Side-chain replacements in a minibinder against RuvC

The target is the crossover junction endodeoxyribonuclease RuvC from Candidatus Liptonbacteria.

Target sequence: MTYKTFITTPRKTAPVILGIDPGTSRVGYGLIRGSGTPTLIDCGLLRVRSSPSSSLHHLHEIAQELERLIRKHRPAMVAVEKLYVAKNSKAALAIAQARGVILLAAERHGIPLAEYAPSSVKKAVTGYGAADKKGVARMVKSILHVPKIEGPDDVTDALAVAITAAGEYRFHR

Starting binder sequence: MEGFELSPGFRPDDPGSYYLALLRFQYIEGVASGEYDDSPAEEELKRIVASPEYKEAKRRFERLYREFRRRQ

Modelled complex:
């Protein structure tokens, strides 16, 4: 049994899903089209030049970049991982602030937002909720039918959450 | 060990559902067989692949796939 029999190109009217992975300084994004057999539109890091230590400028740049992606691609859904905070740390606070900007951007544009537990994303992508980073990356490339994804883990993680949301989108619409 | 399910949103009439399920089975079995170097999950996935729950899910997938192909 081979997967090649089922590879199809989504119609241009198929929904666009925007996945976002906010890190302490980097914010990864992934844009995919379709739900069942998604295809890659674009992925990368948000173009944020300021340091997280300049928090207002940093958050403003994140917001501007999100506005650009939303206006250009008109996503039907924004997907992020749920935030788990065991204690206050500078890193956890920075991620929470960036995440708040992402949530607000989706709300202001009337775009549904979905949140997924990290184990749920791993299970949706690999079938195994405790998959390591290499396993997730392999499956993201296989699902999107691409040989390589450029950039740090933040990009792969953003695509993984987008794939998770795409799998659910058809069922709930 | 938790049971294995096809996936949230699996639809028997959707080719994409079979695509994703097949890729997940191939990944899990590839790790369990040692196909991927340096996987920390190899031993746990060997146990999962051997479990009754996994075998039942795979048999169900194969039945649904055969029925899907007949309708094509």
């Amino acid at each position: 049994m081979t997967y090649k029999t089922f590879i199809t190109t989504p119609r241009k009217t198929a929904p666009v899903i925007l996945g976002i992975d906010p890190g302490t300084s980097r914010v990864g994004y992934g844009l995919i089209r379709g739900s069942g057999t998604p295809t890659l539109i674009d992925c990368g890091l948000l173009r944020v030049r300021s340091s997280p230590s300049s928090s207002l400028h940093h958050l403003h740049e994140i917001a501007q970049e999100l506005e650009r992606l939303i206006r250009k691609h008109r996503p039907a859904m924004v997907a992020v991982e749920k935030l788990y905070v065991a204690k206050n740390s500078k890193a956890a606070l920075a991620i929470a602030q960036a995440r708040g900007v992402i949530l607000l951007a989706a709300e202001r544009h009337g775009i549904p937002l979905a949140e997924y537990a990290p184990s749920s994303v791993k299970k949706a992508v690999t079938g195994y909720g405790a998959a390591d980073k290499k396993g997730v990356a392999r499956m993201v490339k296989s699902i999107l039918h691409v040989p390589k994804i450029e950039g740090p883990d933040d990009v792969t993680d953003a695509l993984a959450v987008a794939i998770t949301a795409a799998g659910e989108y058809r069922f709930h619409r | 060990m938790e049971g294995f399910e096809l996936s949230p949103g699996f639809r028997p009439d959707d080719p994409g559902s079979y695509y994703l399920a097949l890729l997940r089975f191939q990944y899990i079995e590839g790790v369990a067989s040692g196909e991927y170097d340096d996987s920390p999950a190899e031993e746990e996935l060997k146990r999962i692949v051997a479990s009754p729950e996994y075998k039942e899910a795979k048999r169900r997938f194969e039945r649904l796939y055969r029925e899907f192909r007949r309708r094509q």

All structures and binding outcomes here are computed predictions, untested by experiment.

In round 1, the L20I/Y36I variant is predicted to bind more tightly than the starting design and becomes the reference, the design on which further replacements are made and judged. Binder Ile20, in helix 1, still rests against target Ile143, and loop residue Ile36 against target Arg138. Branched aliphatic side chains may fit these sites better, but the unchanged partners leave the gain unexplained.

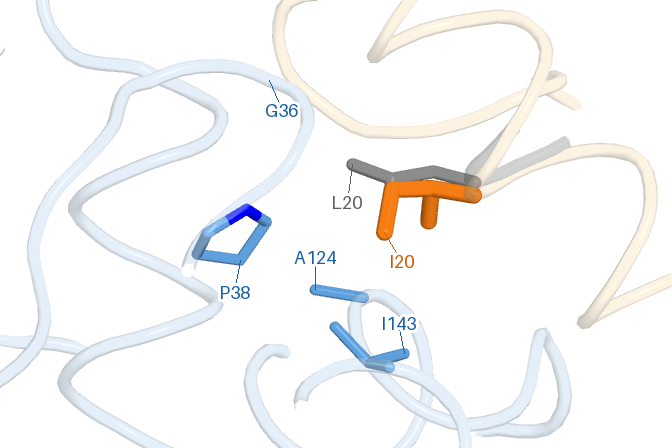
L20I beside target Pro38, Ala124 and Ile143, with the old side chain gray, the new one orange and target residues blue. Throughout, dashed lines are the polar contacts of just the one model drawn; the discussion ignores those that don't recur across predictions.

In round 2, Y19S with L23I seems to diminish predicted affinity sharply, and both are discarded. In helix 1 of the reference, Tyr19 contacts target Thr37 and Ile143 and hydrogen-bonds to the backbone of Ser142 and Ile143, which binder Leu23 also covers. The variant cannot be placed reliably on the target. Serine is plausibly too short to make the tyrosine's bonds, although either replacement could be responsible.

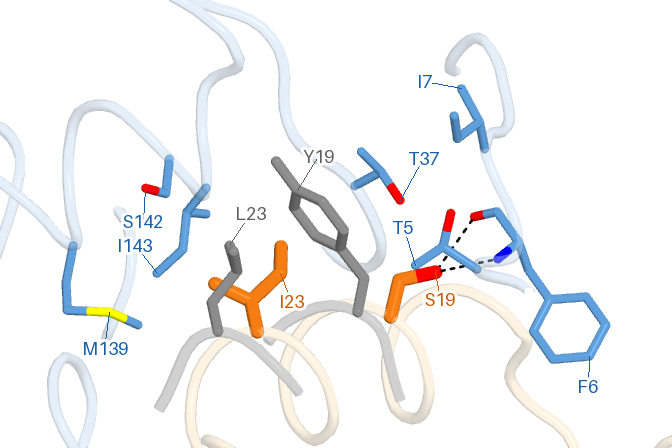
Y19S and L23I with target Thr37, Met139, Ser142 and Ile143.

In round 3, the binder bearing I36Q and Q72N underperforms the reference in predicted binding and is dropped. Binder Gln36 stays against target Arg138 and adds a hydrogen bond to it, but binder Tyr27 loses contact with that arginine. The binder's terminal residue 72 has no lasting partner in either form. Contacts gained elsewhere do not rescue the design, which may mean that nonpolar packing suits position 36 better.

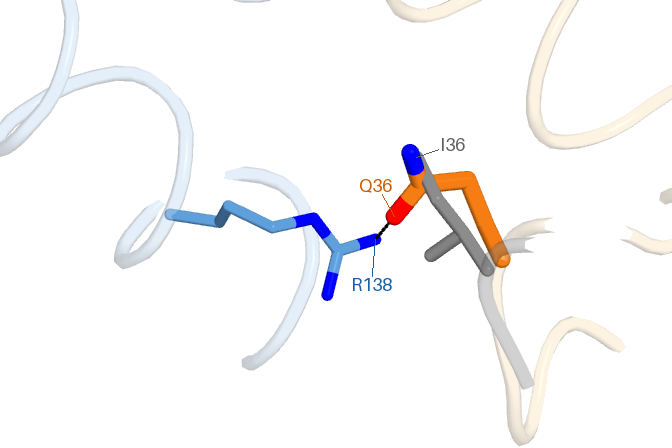
I36Q beside target Arg138.

In round 4, the Y19K/L45N variant is predicted to bind far less tightly than the reference, which stands. The replacements remove the binder tyrosine that bonds to target Ser142 and Ile143, and put a polar amide where Leu45, in helix 2, meets target Tyr128. Disturbing both patches may explain the loss, but the modelled complex is too uncertain to show new contacts.

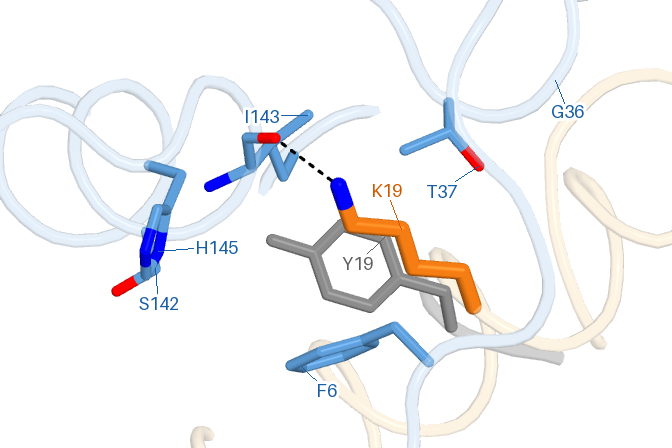
Y19K with target Thr37, Ser142, Ile143 and His145.

In round 5, Y19R with R24K seems to enhance predicted affinity, and both are carried forward. Binder Arg19 keeps the hydrogen bonds to the backbone of target Ser142 and Ile143, and trades packing at Thr37 and Ile143 for packing and a hydrogen bond at His145. Its long side chain and multiple donors appear well suited to this site. Binder Lys24, also in helix 1, retains target Thr126 and Gly127, adds Val125 and bonds to the backbone of Ala124. The binder also shifts on the target, and neither replacement can be credited alone.

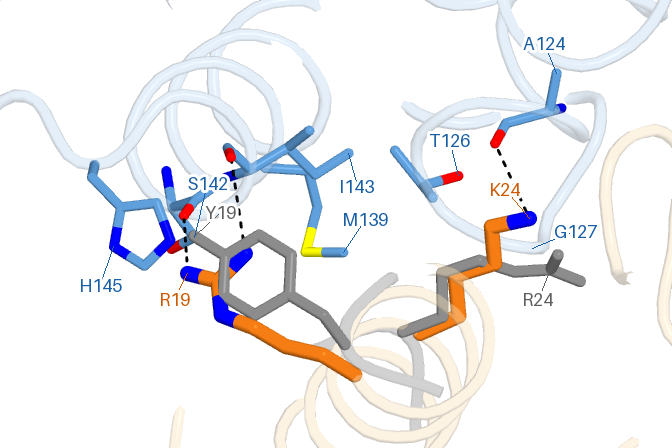
Y19R and R24K with target Ala124, Thr126, Gly127, Ser142, Ile143 and His145.

In round 6, the binder bearing E5D and Y27F outperforms the reference in predicted binding and takes its place. In the binder's N-terminal loop, Glu5 has no stable partner, whereas the shorter Asp5 lies against target Lys123 and forms a main-chain hydrogen bond with Gly127. Binder Phe27, in helix 1, keeps the tyrosine's contacts with target Thr126, Gly135, Arg138 and Met139, suggesting that the hydroxyl is dispensable. Binder Pro8 and Asp38 also pick up target Ala124 and Asp132, respectively.

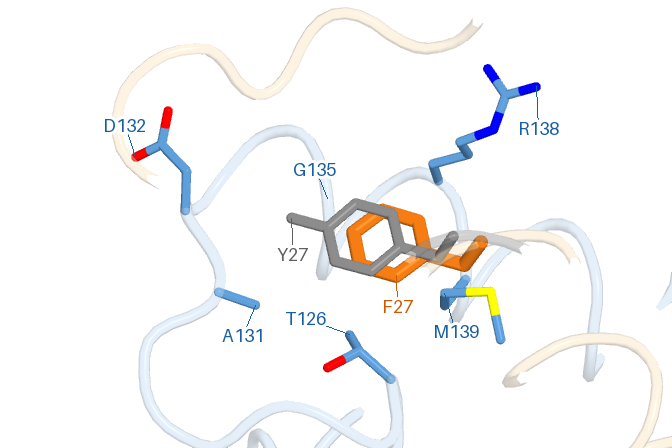
Y27F among target Thr126, Gly135, Arg138 and Met139.

In round 7, combining P15Q, S17T and L23F in helix 1 seems to diminish computed affinity greatly, and none is kept. Binder positions 15 and 17 at most graze the target before or after. Binder Phe23 meets target Met139, Ser142 and Ile143 as leucine does, but binder Arg19 loses its bond to target Ser142, and binder Phe27 leaves target Arg138. The bulkier ring may be displacing its neighbours.

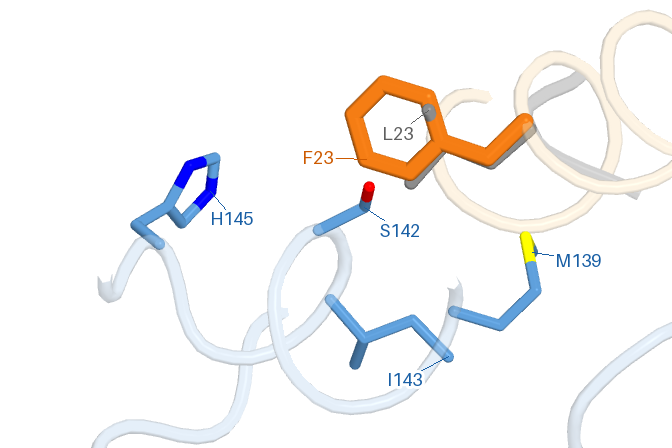
L23F with target Met139, Ser142, Ile143 and His145.

In round 8, the D5N/Y65N/Q72Y variant is expected to bind less tightly than the reference and is set aside. Binder Asn5 still touches target Lys123 but lacks the main-chain bond to Gly127, and the bond between binder Gly3 and target Gly129 also disappears. In binder helix 3, Asn65 gives up the tyrosine's contact with target Phe6, while binder position 72 remains unengaged. Either the loosened loop or the lost aromatic contact could matter.

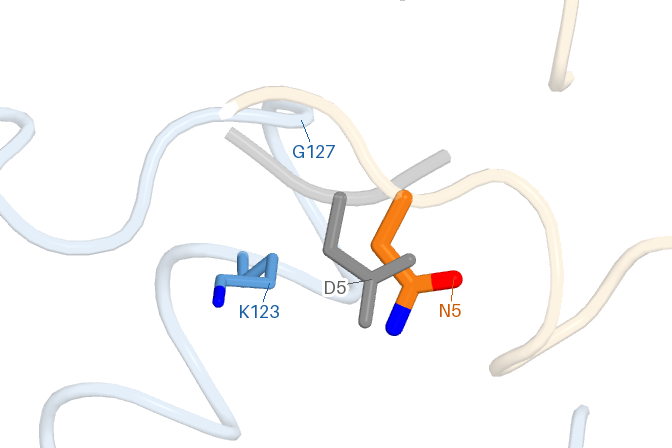
D5N beside target Lys123 and Gly127.

In round 9, the binder bearing R19K, E44W and E62D underperforms in the prediction, leaving the reference unchanged. Binder Lys19 holds none of arginine's bonds to target Ser142, Ile143 and His145, which suggests that positive charge alone is insufficient. In binder helix 2, Trp44 lies against target Tyr128 without glutamate's hydrogen bond, and binder Ile48 loses that ring. Binder position 62, in helix 3, makes no persistent contact with either side chain.

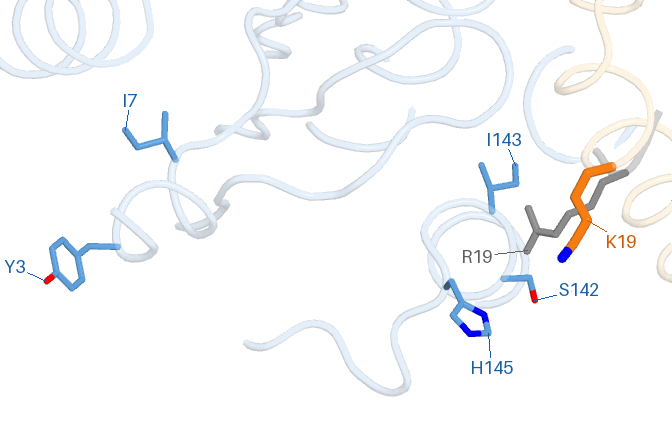
R19K with target Ser142, Ile143 and His145.

In round 10, G16L with L23Q seems to diminish predicted affinity severely, and the pair is dropped. In helix 1 of the reference, Gly16 skims target Gly36 and Thr37, and Leu23 covers target Met139, Ser142 and Ile143. No dependable bound arrangement emerges for the variant. Leucine may crowd the space at position 16, and glutamine may be too polar for a largely hydrophobic patch.

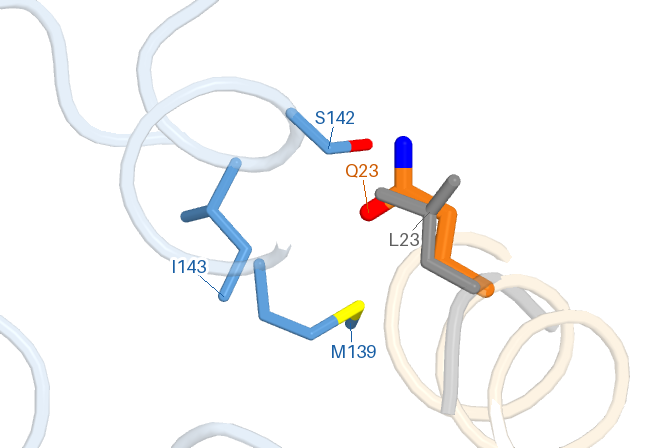
L23Q with target Met139, Ser142 and Ile143.

In round 11, the I28H/F68V variant is predicted to bind less tightly than the reference and is not retained. Binder His28, in helix 1, stays on target Gly127 and adds a hydrogen bond to the Thr126 backbone, while binder Phe27 exchanges target Arg138 for Ala131. Binder position 68, in helix 3, lacks a regular partner in both designs. As in round 3, a new hydrogen bond may not repay the cost of shielding a polar group from water.

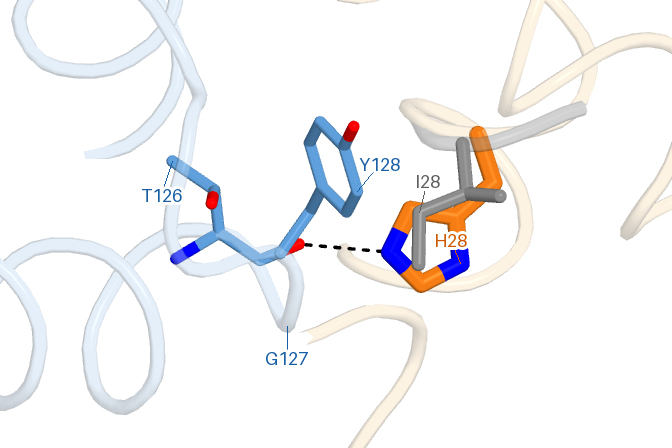
I28H beside target Thr126, Gly127 and Tyr128.

In round 12, the binder bearing F4T and F61W falls far below the reference in predicted binding and is discarded. Binder Phe4 only brushes target Gly127 and Tyr128, and Thr4 has no sustained contact, nor does either residue at position 61 in helix 3. However, binder Gly3 and Asp5 lose their main-chain bonds to the target, and Asp5 leaves target Lys123. The effect therefore appears indirect, perhaps through the shape of the N-terminal loop.

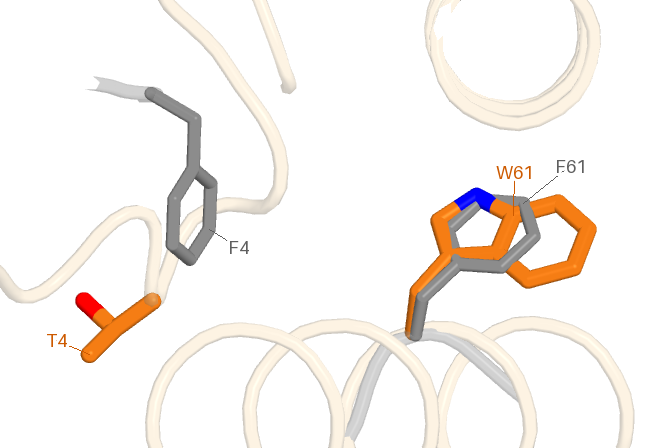
F4T and F61W, with the old binder laid onto the new pose and no target residue near enough to draw.

In round 13, the G3S/D5E variant is modelled as binding less tightly than the reference, which is retained. Binder Ser3 and Glu5 sit only loosely against target Lys123 and Gly127, and the main-chain bonds to target Gly129 and Gly127 are gone. Glycine's flexibility and aspartate's shorter reach may help this loop lie along the target backbone.

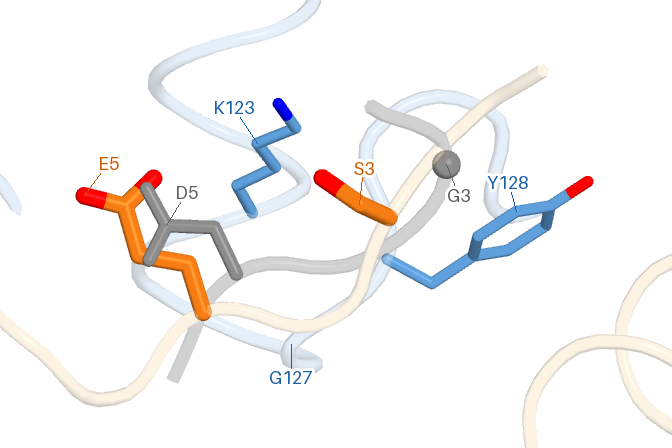
G3S and D5E with target Lys123, Gly127 and Tyr128.

In round 14, combining G3T, K24Y and D38R seems to diminish predicted affinity greatly, and all are rejected. In the reference, binder Gly3, Lys24 and loop residue Asp38 bond to the backbone of target Gly129, Ala124 and Asp132, respectively. Arg38 would remove the like-charge pairing with target Asp132, but each replacement also puts one of those bonds at risk. The variant's placement is too uncertain to separate these effects.

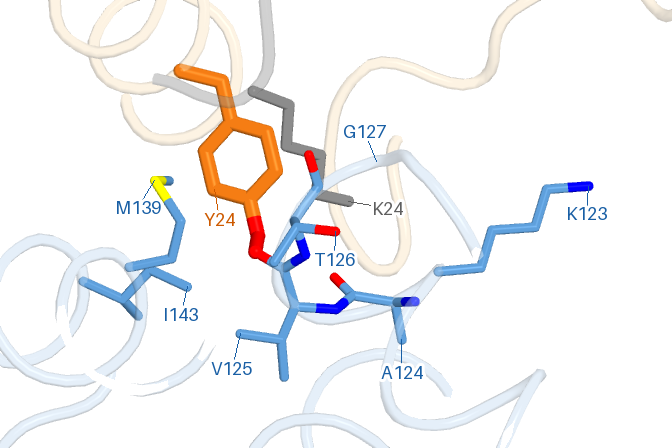
K24Y with target Ala124, Thr126, Gly127 and Met139.

In round 15, the binder bearing D5E, L22M and K24R underperforms the reference in computed binding and is dropped. Binder Glu5 loses target Lys123 and Gly127, and Met22, in helix 1, loses leucine's contact with target Tyr3. Binder Arg24 preserves the bond to the target Ala124 backbone but no longer touches Met139. Each replacement gives something up, so any could contribute.

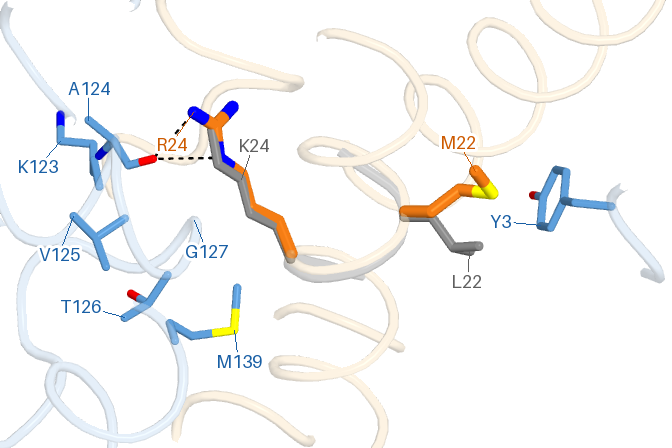
K24R and L22M with target Tyr3, Ala124, Thr126, Gly127 and Met139.

In round 16, the A41S/E44D/L45A variant is predicted to bind more tightly than the reference and replaces it. In binder helix 2, Ser41 now supplies the hydrogen bond to target Tyr128 in place of binder Glu44, and also touches target Ala131. Binder Asp44 moves to target Ala130, while binder Ala45 stays against the tyrosine. Binder Phe27 and Ile28 reach that ring too, although binder Gly3 loses its bond to target Gly129. Smaller side chains at positions 44 and 45 may let the ring settle between the helices, but the replacements are not tested separately.

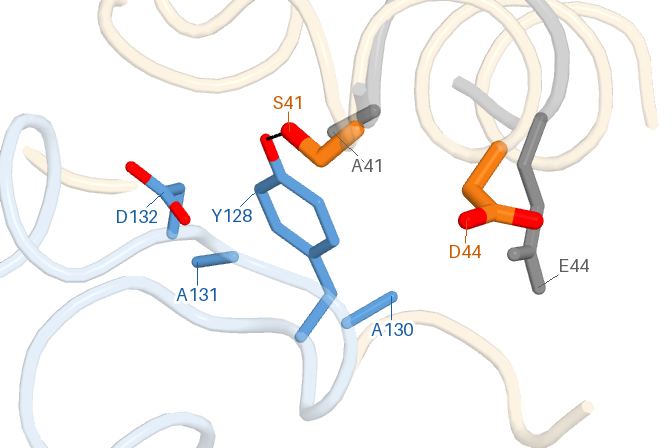
A41S and E44D with target Tyr128, Ala130, Ala131 and Asp132.

The round 16 design is the best overall, carrying E5D, Y19R, L20I, R24K, Y27F, Y36I, A41S, E44D and L45A. Its interface is modelled with confidence, and its predicted binding is far better than that of the starting design.

Final binder sequence: MEGFDLSPGFRPDDPGSYRIALLKFQFIEGVASGEIDDSPSEEDAKRIVASPEYKEAKRRFERLYREFRRRQ

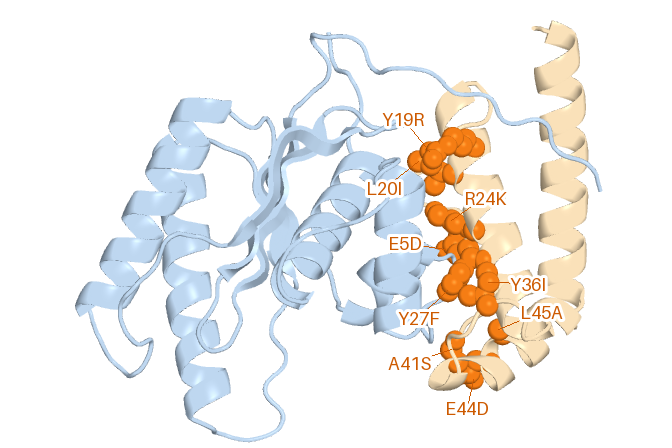
The whole final complex, with the target pale blue, the binder pale orange and side chains that differ from the start as orange spheres.

The predictions favor a binder whose helix 1 combines nonpolar packing with hydrogen bonds to the target backbone, though single-position preferences are inferred from grouped replacements. Binder Ile20 and Leu23 provide medium-sized aliphatic groups at target Ile143, while binder Phe27 and Ile36 provide nonpolar surface around target Arg138. Long donors suit the backbone sites, with binder Arg19 at target Ser142 and Ile143 and binder Lys24 at target Ala124. Target Tyr128 is best served by a small hydrogen-bonding residue at binder position 41, surrounded by nonpolar residues at 27, 28, 45 and 48. In the binder's loops, the predictions favor keeping Gly3, Phe4 and Asp5 near target Gly127, and Asp38 beside target Asp132. They disfavor designs with serine or lysine at binder position 19, isoleucine, phenylalanine or glutamine at 23, polar replacements at 28 or 36, or changes that detach Asp5 from the target backbone.